A binder at this site faces two kinds of chemistry side by side: helices bearing arginines and histidines, and a loop that presents a leucine, a tyrosine and backbone groups able to hydrogen bond. The target is a nucleotidyltransferase domain-containing protein from Candidatus Woesearchaeota archaeon, and the design is a 72-residue minibinder. All structures and binding outcomes here are computed, not measured.

Target sequence: MDKELAILENFFEDPVREYHIREIARRIKLNHMTARKYLNKLLKENLLKKRETKLYSAYSGNTTNKRFTNLKLFHNLEKIRESKLIEDLETAYDYPTVILFGSYSTATNTKNSDIDIFIITNIEKEFNTEKYEKITKRKISIHKVTEKEFQNMKIKNPELVNNICNGITLSGKLEVI

Starting binder sequence: MLTKEEFVALSRDELVELLRELRQELPSVDEFKDVVIDRVEEWGFKTKDEVIAQLGENADDIEALADILINN

The predicted pose of the binder on its target:
Amino acid sequence: MDKELAILENFFEDPVREYHIREIARRIKLNHMTARKYLNKLLKENLLKKRETKLYSAYSGNTTNKRFTNLKLFHNLEKIRESKLIEDLETAYDYPTVILFGSYSTATNTKNSDIDIFIITNIEKEFNTEKYEKITKRKISIHKVTEKEFQNMKIKNPELVNNICNGITLSGKLEVI
Amino acid sequence: MLTKEEFVALSRDELVELLRELRQELPSVDEFKDVVIDRVEEWGFKTKDEVIAQLGENADDIEALADILINN
Repeated sequence: MDKELAILENFFEDPVREYHIREIARRIKLNHMTARKYLNKLLKENLLKKRETKLYSAYSGNTTNKRFTNLKLFHNLEKIRESKLIEDLETAYDYPTVILFGSYSTATNTKNSDIDIFIITNIEKEFNTEKYEKITKRKISIHKVTEKEFQNMKIKNPELVNNICNGITLSGKLEVI
Repeated sequence: MLTKEEFVALSRDELVELLRELRQELPSVDEFKDVVIDRVEEWGFKTKDEVIAQLGENADDIEALADILINN
């Protein structure tokens, strides 16, 4: 596994949290000198921020940097697909429209953010998210509507429809016209 | 960040206050220990092993820690 990416994943999952070198070293199982080397490299690449205090440096994610955001988005998508959530939704609902929306789709998620999934399907059945919530360690909010309900949403809840349209299509396609 | 020279120039009372501020800023004992250990290691304090021992016994005894650190 790429050590830089492994370190960055801590900052993707909890981007406002500040970490010291020794804490990162423990999480990734590196000695602290090696962890310092990688953290300094990530600082030079503008992927992290550093706050100096009188006695220590604290590192946090540089969430306004577009490369950080792109890498975080990639991490979010890989995490969701590796859980098999999307594959199992495809099987359960006969290849429905599946949209990732909300904070995970814009890489603005924090540690307590839900994974928001929107599904358009005429198949009416329950889907248990517990397995995938264990794998991703996040709450998963499934928002399922029929085709007819989606057309009504365009009128009754246009702000939600805008959020869905700005999301990422993970299966099928979204047709708003 | 303080230089080594600025740190060793602190009076005992200033050092105690600095350590109490650090302990309050970092409410986790492990984080406090990490910062103190990192400083004594990077600055090459002769009292490093004594500092580590004090932190293992009672990290909340700030005055005892300061007494060891002043002897750097």

Initially, binder Met1 and Leu2 pair with the backbone of target Thr53 and Lys54, while binder Phe7, Leu18, Leu22, Leu26 and Val35 gather around target Leu55 and Tyr56. Acidic residues on the binder's third helix meet target Arg22, Arg26 and Arg36. Each mutant is made from, and compared with, the working design, meaning the best so far.

## Mutant 1

The L22F/E41Q mutant underperforms the starting design in predicted binding. Binder Leu22, in helix 2, originally rests against target Leu55 and Tyr56, and binder Glu41, in helix 3, pairs with target Arg22. The mutant cannot be placed reliably, so crowding by the ring and loss of the charge both remain possible causes.

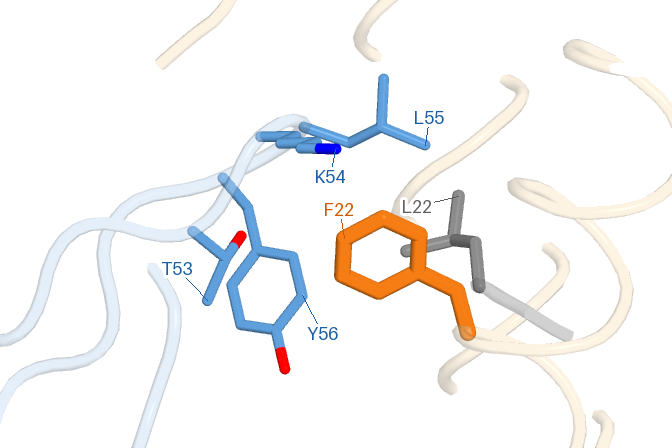
Binder edit L22F beside target Thr53, Lys54, Leu55 and Tyr56, with the old side chain gray, the new one orange and target residues blue. Throughout, dashed lines are the polar contacts of just the one model drawn; the text follows the consensus of the predictions, so the two can differ.

## Mutant 2

With D30E and D38L, predicted affinity increases. In binder helix 3, Asp38 forms salt bridges with target Arg22 and Arg36, whereas the replacing leucine lies against target Ile21, Arg22 and His32. Binder Ile37 now also reaches target Arg22, while binder position 30 has no consistent contact before or after. Nonpolar packing plausibly outweighs the lost ion pairs, although the edits are not separated. Both enter the working design.

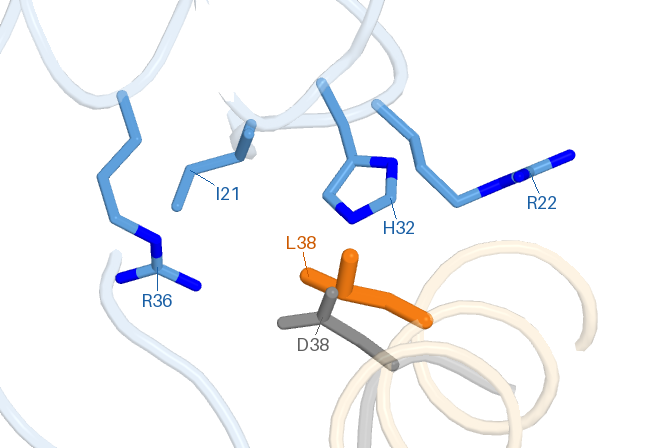
Binder edit D38L among target Ile21, Arg22, His32 and Arg36.

## Mutant 3

Introducing F7I and D34E sharply decreases predicted affinity. Binder Phe7, in helix 1, contacts target Leu55, and binder Asp34, in helix 3, bridges target Arg22 and Arg26. Isoleucine may fill the ring's space poorly, and the longer glutamate may misplace the charge, but there is no dependable model of this complex to test either idea.

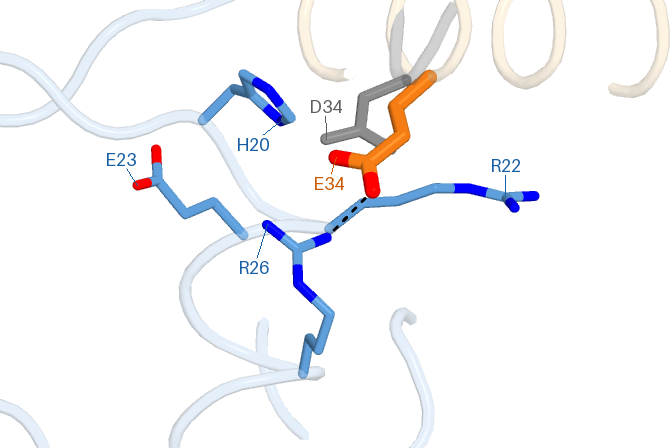
Binder edit D34E with target His20, Arg22, Glu23 and Arg26.

## Mutant 4

The E25Q/L26A mutant is expected to form a much weaker complex than the working design. Binder Glu25, in helix 2, pairs with target Arg51 and hydrogen bonds to target Tyr56, which binder Leu26 contacts from the adjoining loop. Removing a charge and trimming the leucine could loosen this patch, though the mutant's placement is too uncertain to show it.

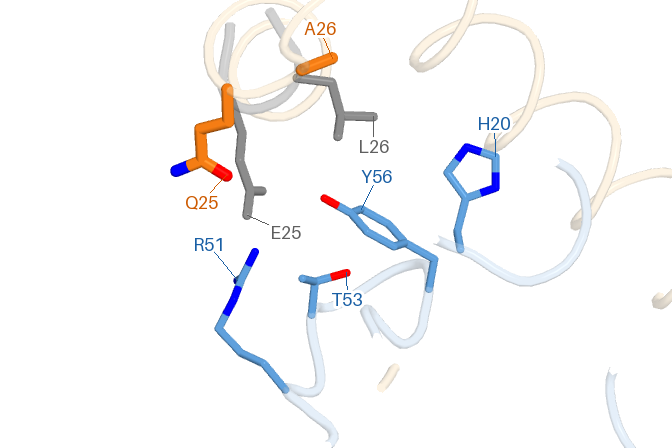
Binder edits E25Q and L26A with target His20, Arg51, Thr53 and Tyr56.

## Mutant 5

Modelled binding of the L22F/E31N mutant falls short of the working design. Binder Phe22 retains the leucine's partners and adds target Thr53 and Lys54, but binder Glu25 stops packing against target Tyr56. In helix 3, binder Asn31 escapes the glutamate's repulsion from target Glu23 and hydrogen bonds to target His20. The added contacts bring no net benefit, perhaps because the bulky ring disturbs its neighbours.

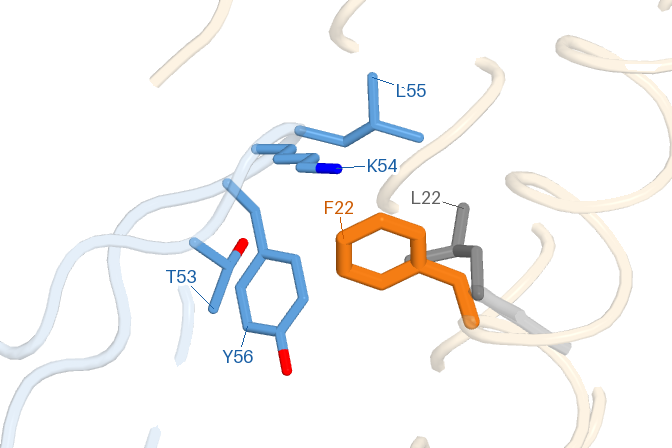
Binder edit L22F with target residues Thr53 through Tyr56.

## Mutant 6

For E25D/P27E/W43Y, computed affinity decreases. The shorter binder Asp25 keeps its hydrogen bond to target Tyr56 but loses the packing there and the salt bridge to target Arg51. Tyrosine at binder position 43, in helix 3, gives up the tryptophan's glancing contact with target Leu55. Binder loop position 27 has no lasting contact in either form, and the loss cannot be assigned to one edit.

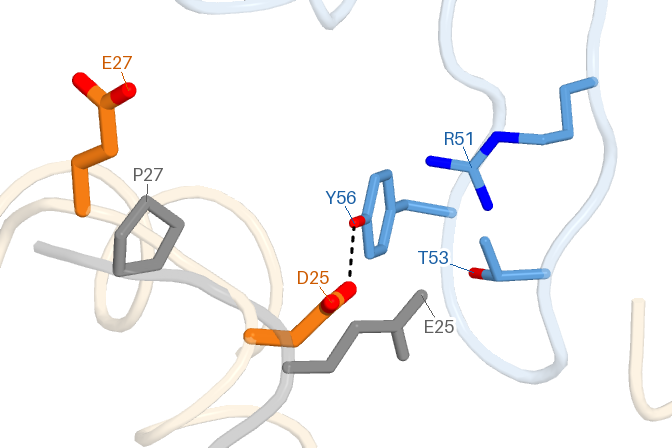
Binder edits E25D and P27E with target Arg51, Thr53 and Tyr56.

## Mutant 7

Introducing L2F and E31K lowers predicted affinity. Binder Phe2 preserves the backbone hydrogen bond to target Lys54 but not the leucine's packing. Binder Lys31 pairs with target Glu23 and bonds to the backbone of target Glu18, yet leaves target His20 and approaches the positive target Arg17. Elsewhere, binder Glu21 gains a salt bridge to target Lys54, and binder Glu25 loses packing against target Tyr56. The new ion pairs apparently fail to offset the costs.

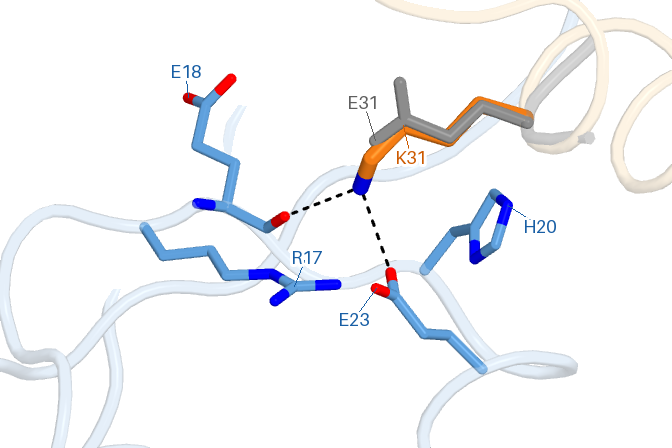
Binder edit E31K among target Arg17, Glu18, His20 and Glu23.

## Mutant 8

The E42D/T47N/A59P mutant is predicted to bind more tightly than the working design. In helix 3, binder Asp42 keeps the salt bridge to target Arg36 but loses the glutamate's packing against target His32. Binder loop positions 47 and 59 have no persistent target contact, and binder Glu25 parts from target Arg51. These contacts do not explain the gain. All three edits are carried forward.

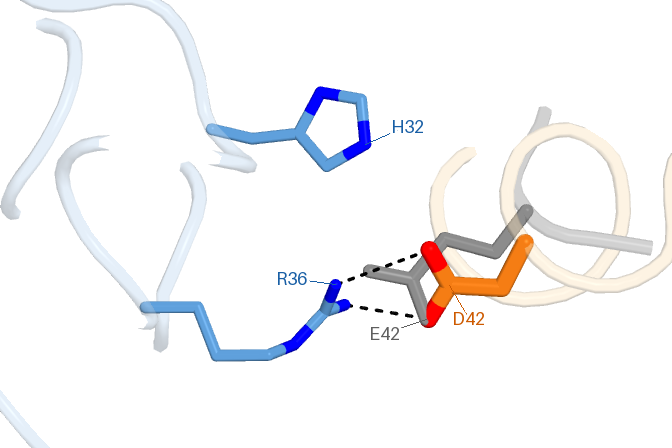
Binder edit E42D beside target His32 and Arg36.

## Mutant 9

The P27E/R39A mutant greatly underperforms the working design in predicted binding. Binder Arg39, in helix 3, hydrogen bonds to the backbone of target Leu55 despite lying near the like-charged target Arg36. Alanine still touches that leucine but cannot supply the bond. Binder Trp43 gains packing against target Leu55 as binder Leu22 loses it, and binder Met1 loses its backbone bond to target Thr53. With position 27 still making no regular contact, the arginine plausibly anchors the target loop.

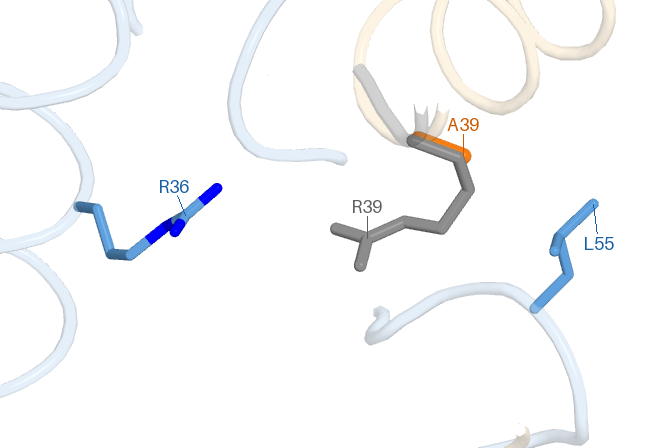
Binder edit R39A with target Arg36 and Leu55.

## Mutant 10

With P27E and G56D, predicted affinity is roughly maintained. Neither binder position 27 nor position 56, in helix 4, engages the target consistently, before or after. Elsewhere, binder Glu25 regains target Arg51 and binder Asp42 hydrogen bonds to target His32, without evident benefit. The edits are not kept.

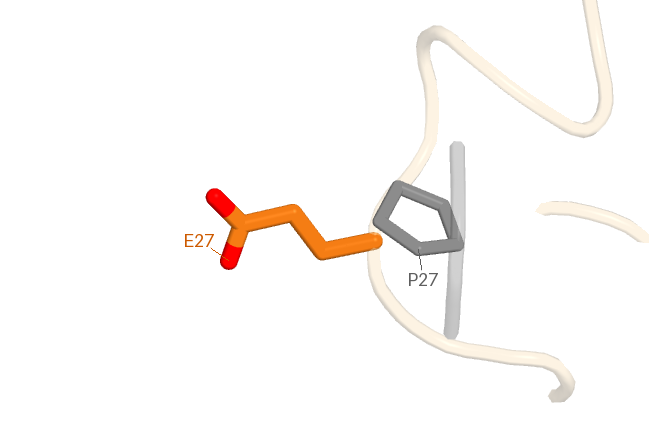
Binder edit P27E, with no target residue near enough to draw.

## Mutant 11

Introducing L22T and P27E increases modelled affinity. The smaller binder Thr22 contacts target Leu55 and Tyr56 as leucine does, and binder Glu27 finds no stable partner. Contacts lapse between binder Met1 and target Lys54, and between binder Glu30 and target Arg26, so the contacts offer no clear explanation. Because P27E also appears in mutants that do not improve, a better fit of threonine is a reasonable but unproven inference. Both edits join the working design.

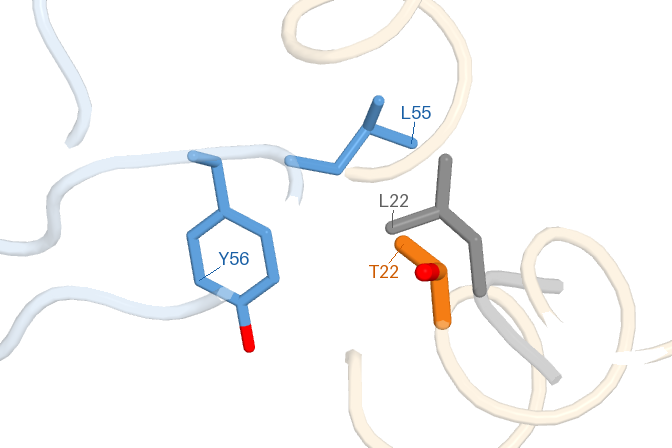
Binder edit L22T beside target Leu55 and Tyr56.

## Mutant 12

The complex with the E25D/E31A/W43Y mutant is computed to be far less tight than with the working design. Binder Asp25 keeps the bond to target Tyr56 and adds a salt bridge to target Arg51. However, binder Ala31 only grazes target His20, against which the glutamate rests, and binder Tyr43 loses the faint contact with target Leu55. Reduced packing may outweigh the polar gains, which include a bond from binder Asp34 to target His20.

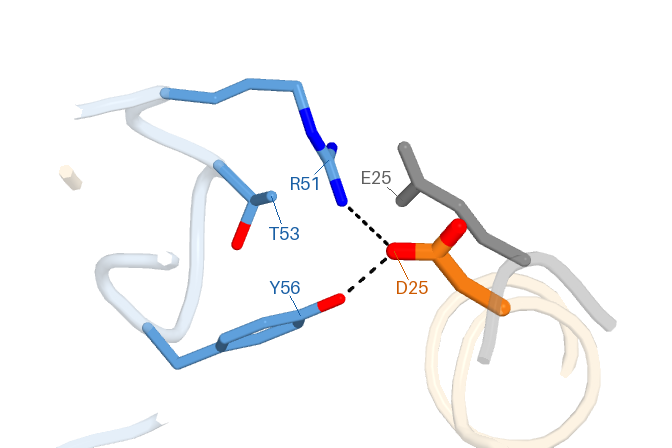
Binder edit E25D with target Arg51, Thr53 and Tyr56.

## Mutant 13

Predicted binding of the E31A/G56D mutant trails the working design. Binder Ala31 again gives up most of the contact with target His20, although binder Glu30 recovers its salt bridge to target Arg26. Since G56D makes no regular contact and is tolerated in mutant 10, shortening residue 31 is the likelier cause.

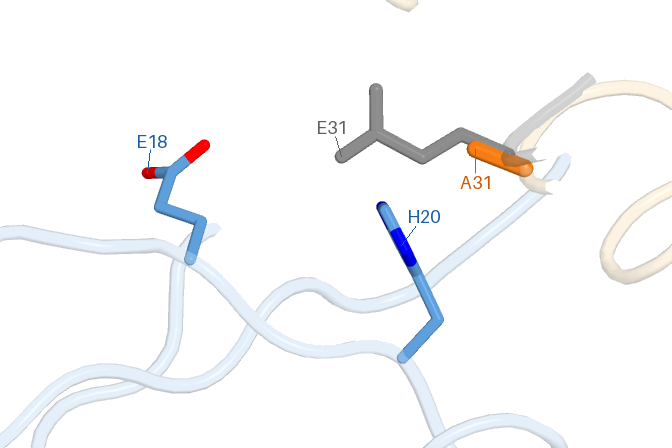
Binder edit E31A beside target Glu18 and His20.

## Mutant 14

For E25D/E31A, expected affinity decreases. Binder Asp25 again reaches target Arg51 and Tyr56, and binder Asp34 engages target His20, seemingly without compensating for the packing lost at position 31. Mutant 12 differs only by W43Y and fares worse still, which favors binder Trp43 in this background despite its marginal target contact.

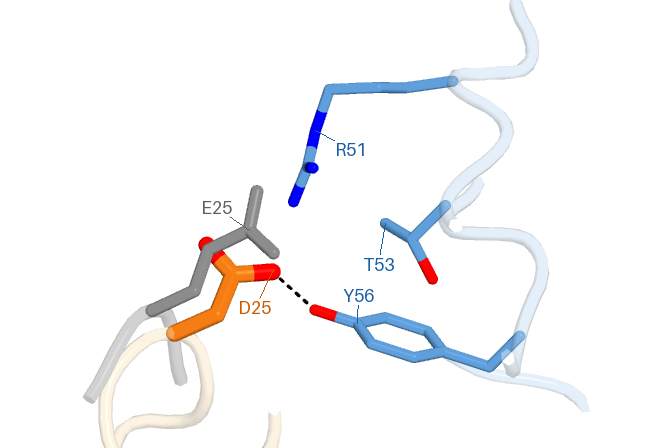
Binder edit E25D shown with target Arg51, Thr53 and Tyr56.

## Mutant 15

Introducing R20K and E25D leaves predicted affinity essentially unchanged. Binder position 20, in helix 2, has no sustained target contact as either residue. Binder Asp25 merely brushes target Tyr56 instead of bonding to it, and binder Val35 loses target Leu55, while binder Glu31 gains a hydrogen bond to target His20. E25D thus seems tolerable here, pointing to E31A as the liability in mutant 14. Neither edit is retained.

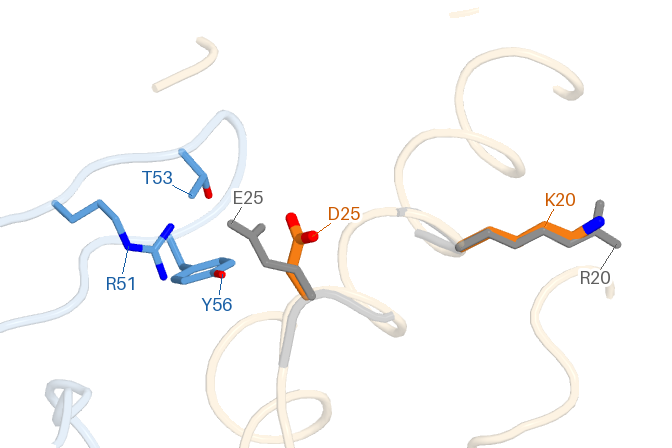
Binder edits E25D and R20K with target Arg51, Thr53 and Tyr56.

## Mutant 16

The L38M/R39Q mutant is predicted to bind less tightly than the working design. Binder Met38 preserves the leucine's contacts with target Ile21, Arg22 and His32. Binder Gln39 touches target Leu55 but lacks the arginine's bond to its backbone, and binder Val35 loses its packing there. As in mutant 9, the missing bond is a plausible cause, though it is not isolated.

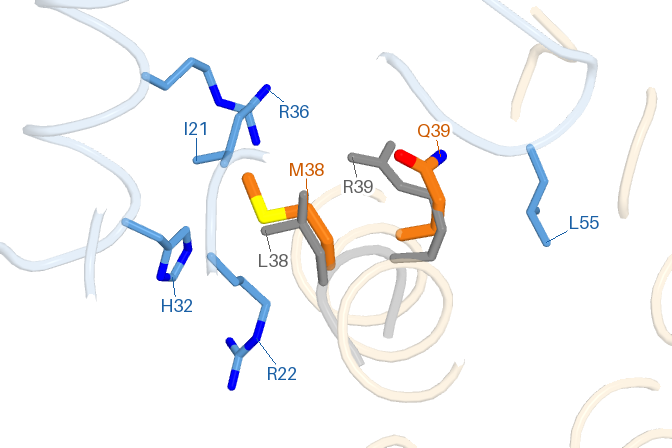
Binder edits L38M and R39Q with target Ile21, Arg22, His32, Arg36 and Leu55.

## The resulting design

The best design is mutant 11, which carries L22T, P27E, D30E, D38L, E42D, T47N and A59P. Its predicted binding is far better than that of the start, and its interface is modelled with confidence.

Final binder sequence: MLTKEEFVALSRDELVELLRETRQELESVEEFKDVVILRVEDWGFKNKDEVIAQLGENPDDIEALADILINN

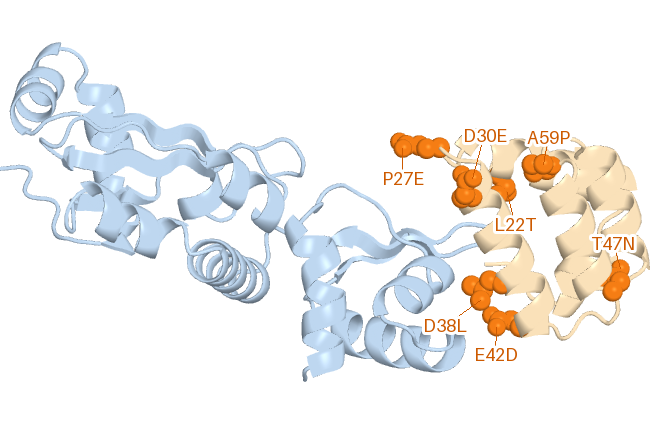
The whole final complex, with the target pale blue, the binder pale orange and side chains that differ from the start as orange spheres.

## What the predictions favor

At the target loop, the predictions favor backbone pairing through binder Met1 and Leu2, with binder Phe7, Leu18, Leu26 and Val35 providing nonpolar cover for target Leu55 and Tyr56. Binder position 22 appears to suit a compact threonine, and position 39 an arginine that can bond to the backbone of target Leu55. Binder Glu25 hydrogen bonds to target Tyr56, although aspartate can be tolerated.

At the target helices, they favor nonpolar packing bordered by acids. Binder Leu38 sits against target Ile21, Arg22 and His32, with binder Ile37 alongside, while binder Asp34, Glu41 and Asp42 pair with the target arginines. Binder Glu31 is long enough to rest against target His20.

The binder changes to avoid are phenylalanine at 22, replacement of Glu31, Arg39 or Trp43, and the combinations F7I/D34E and E25Q/L26A. Most of these preferences are inferred from grouped edits. An extra salt bridge is not in itself a sign of better predicted binding, particularly when packing is lost along with it.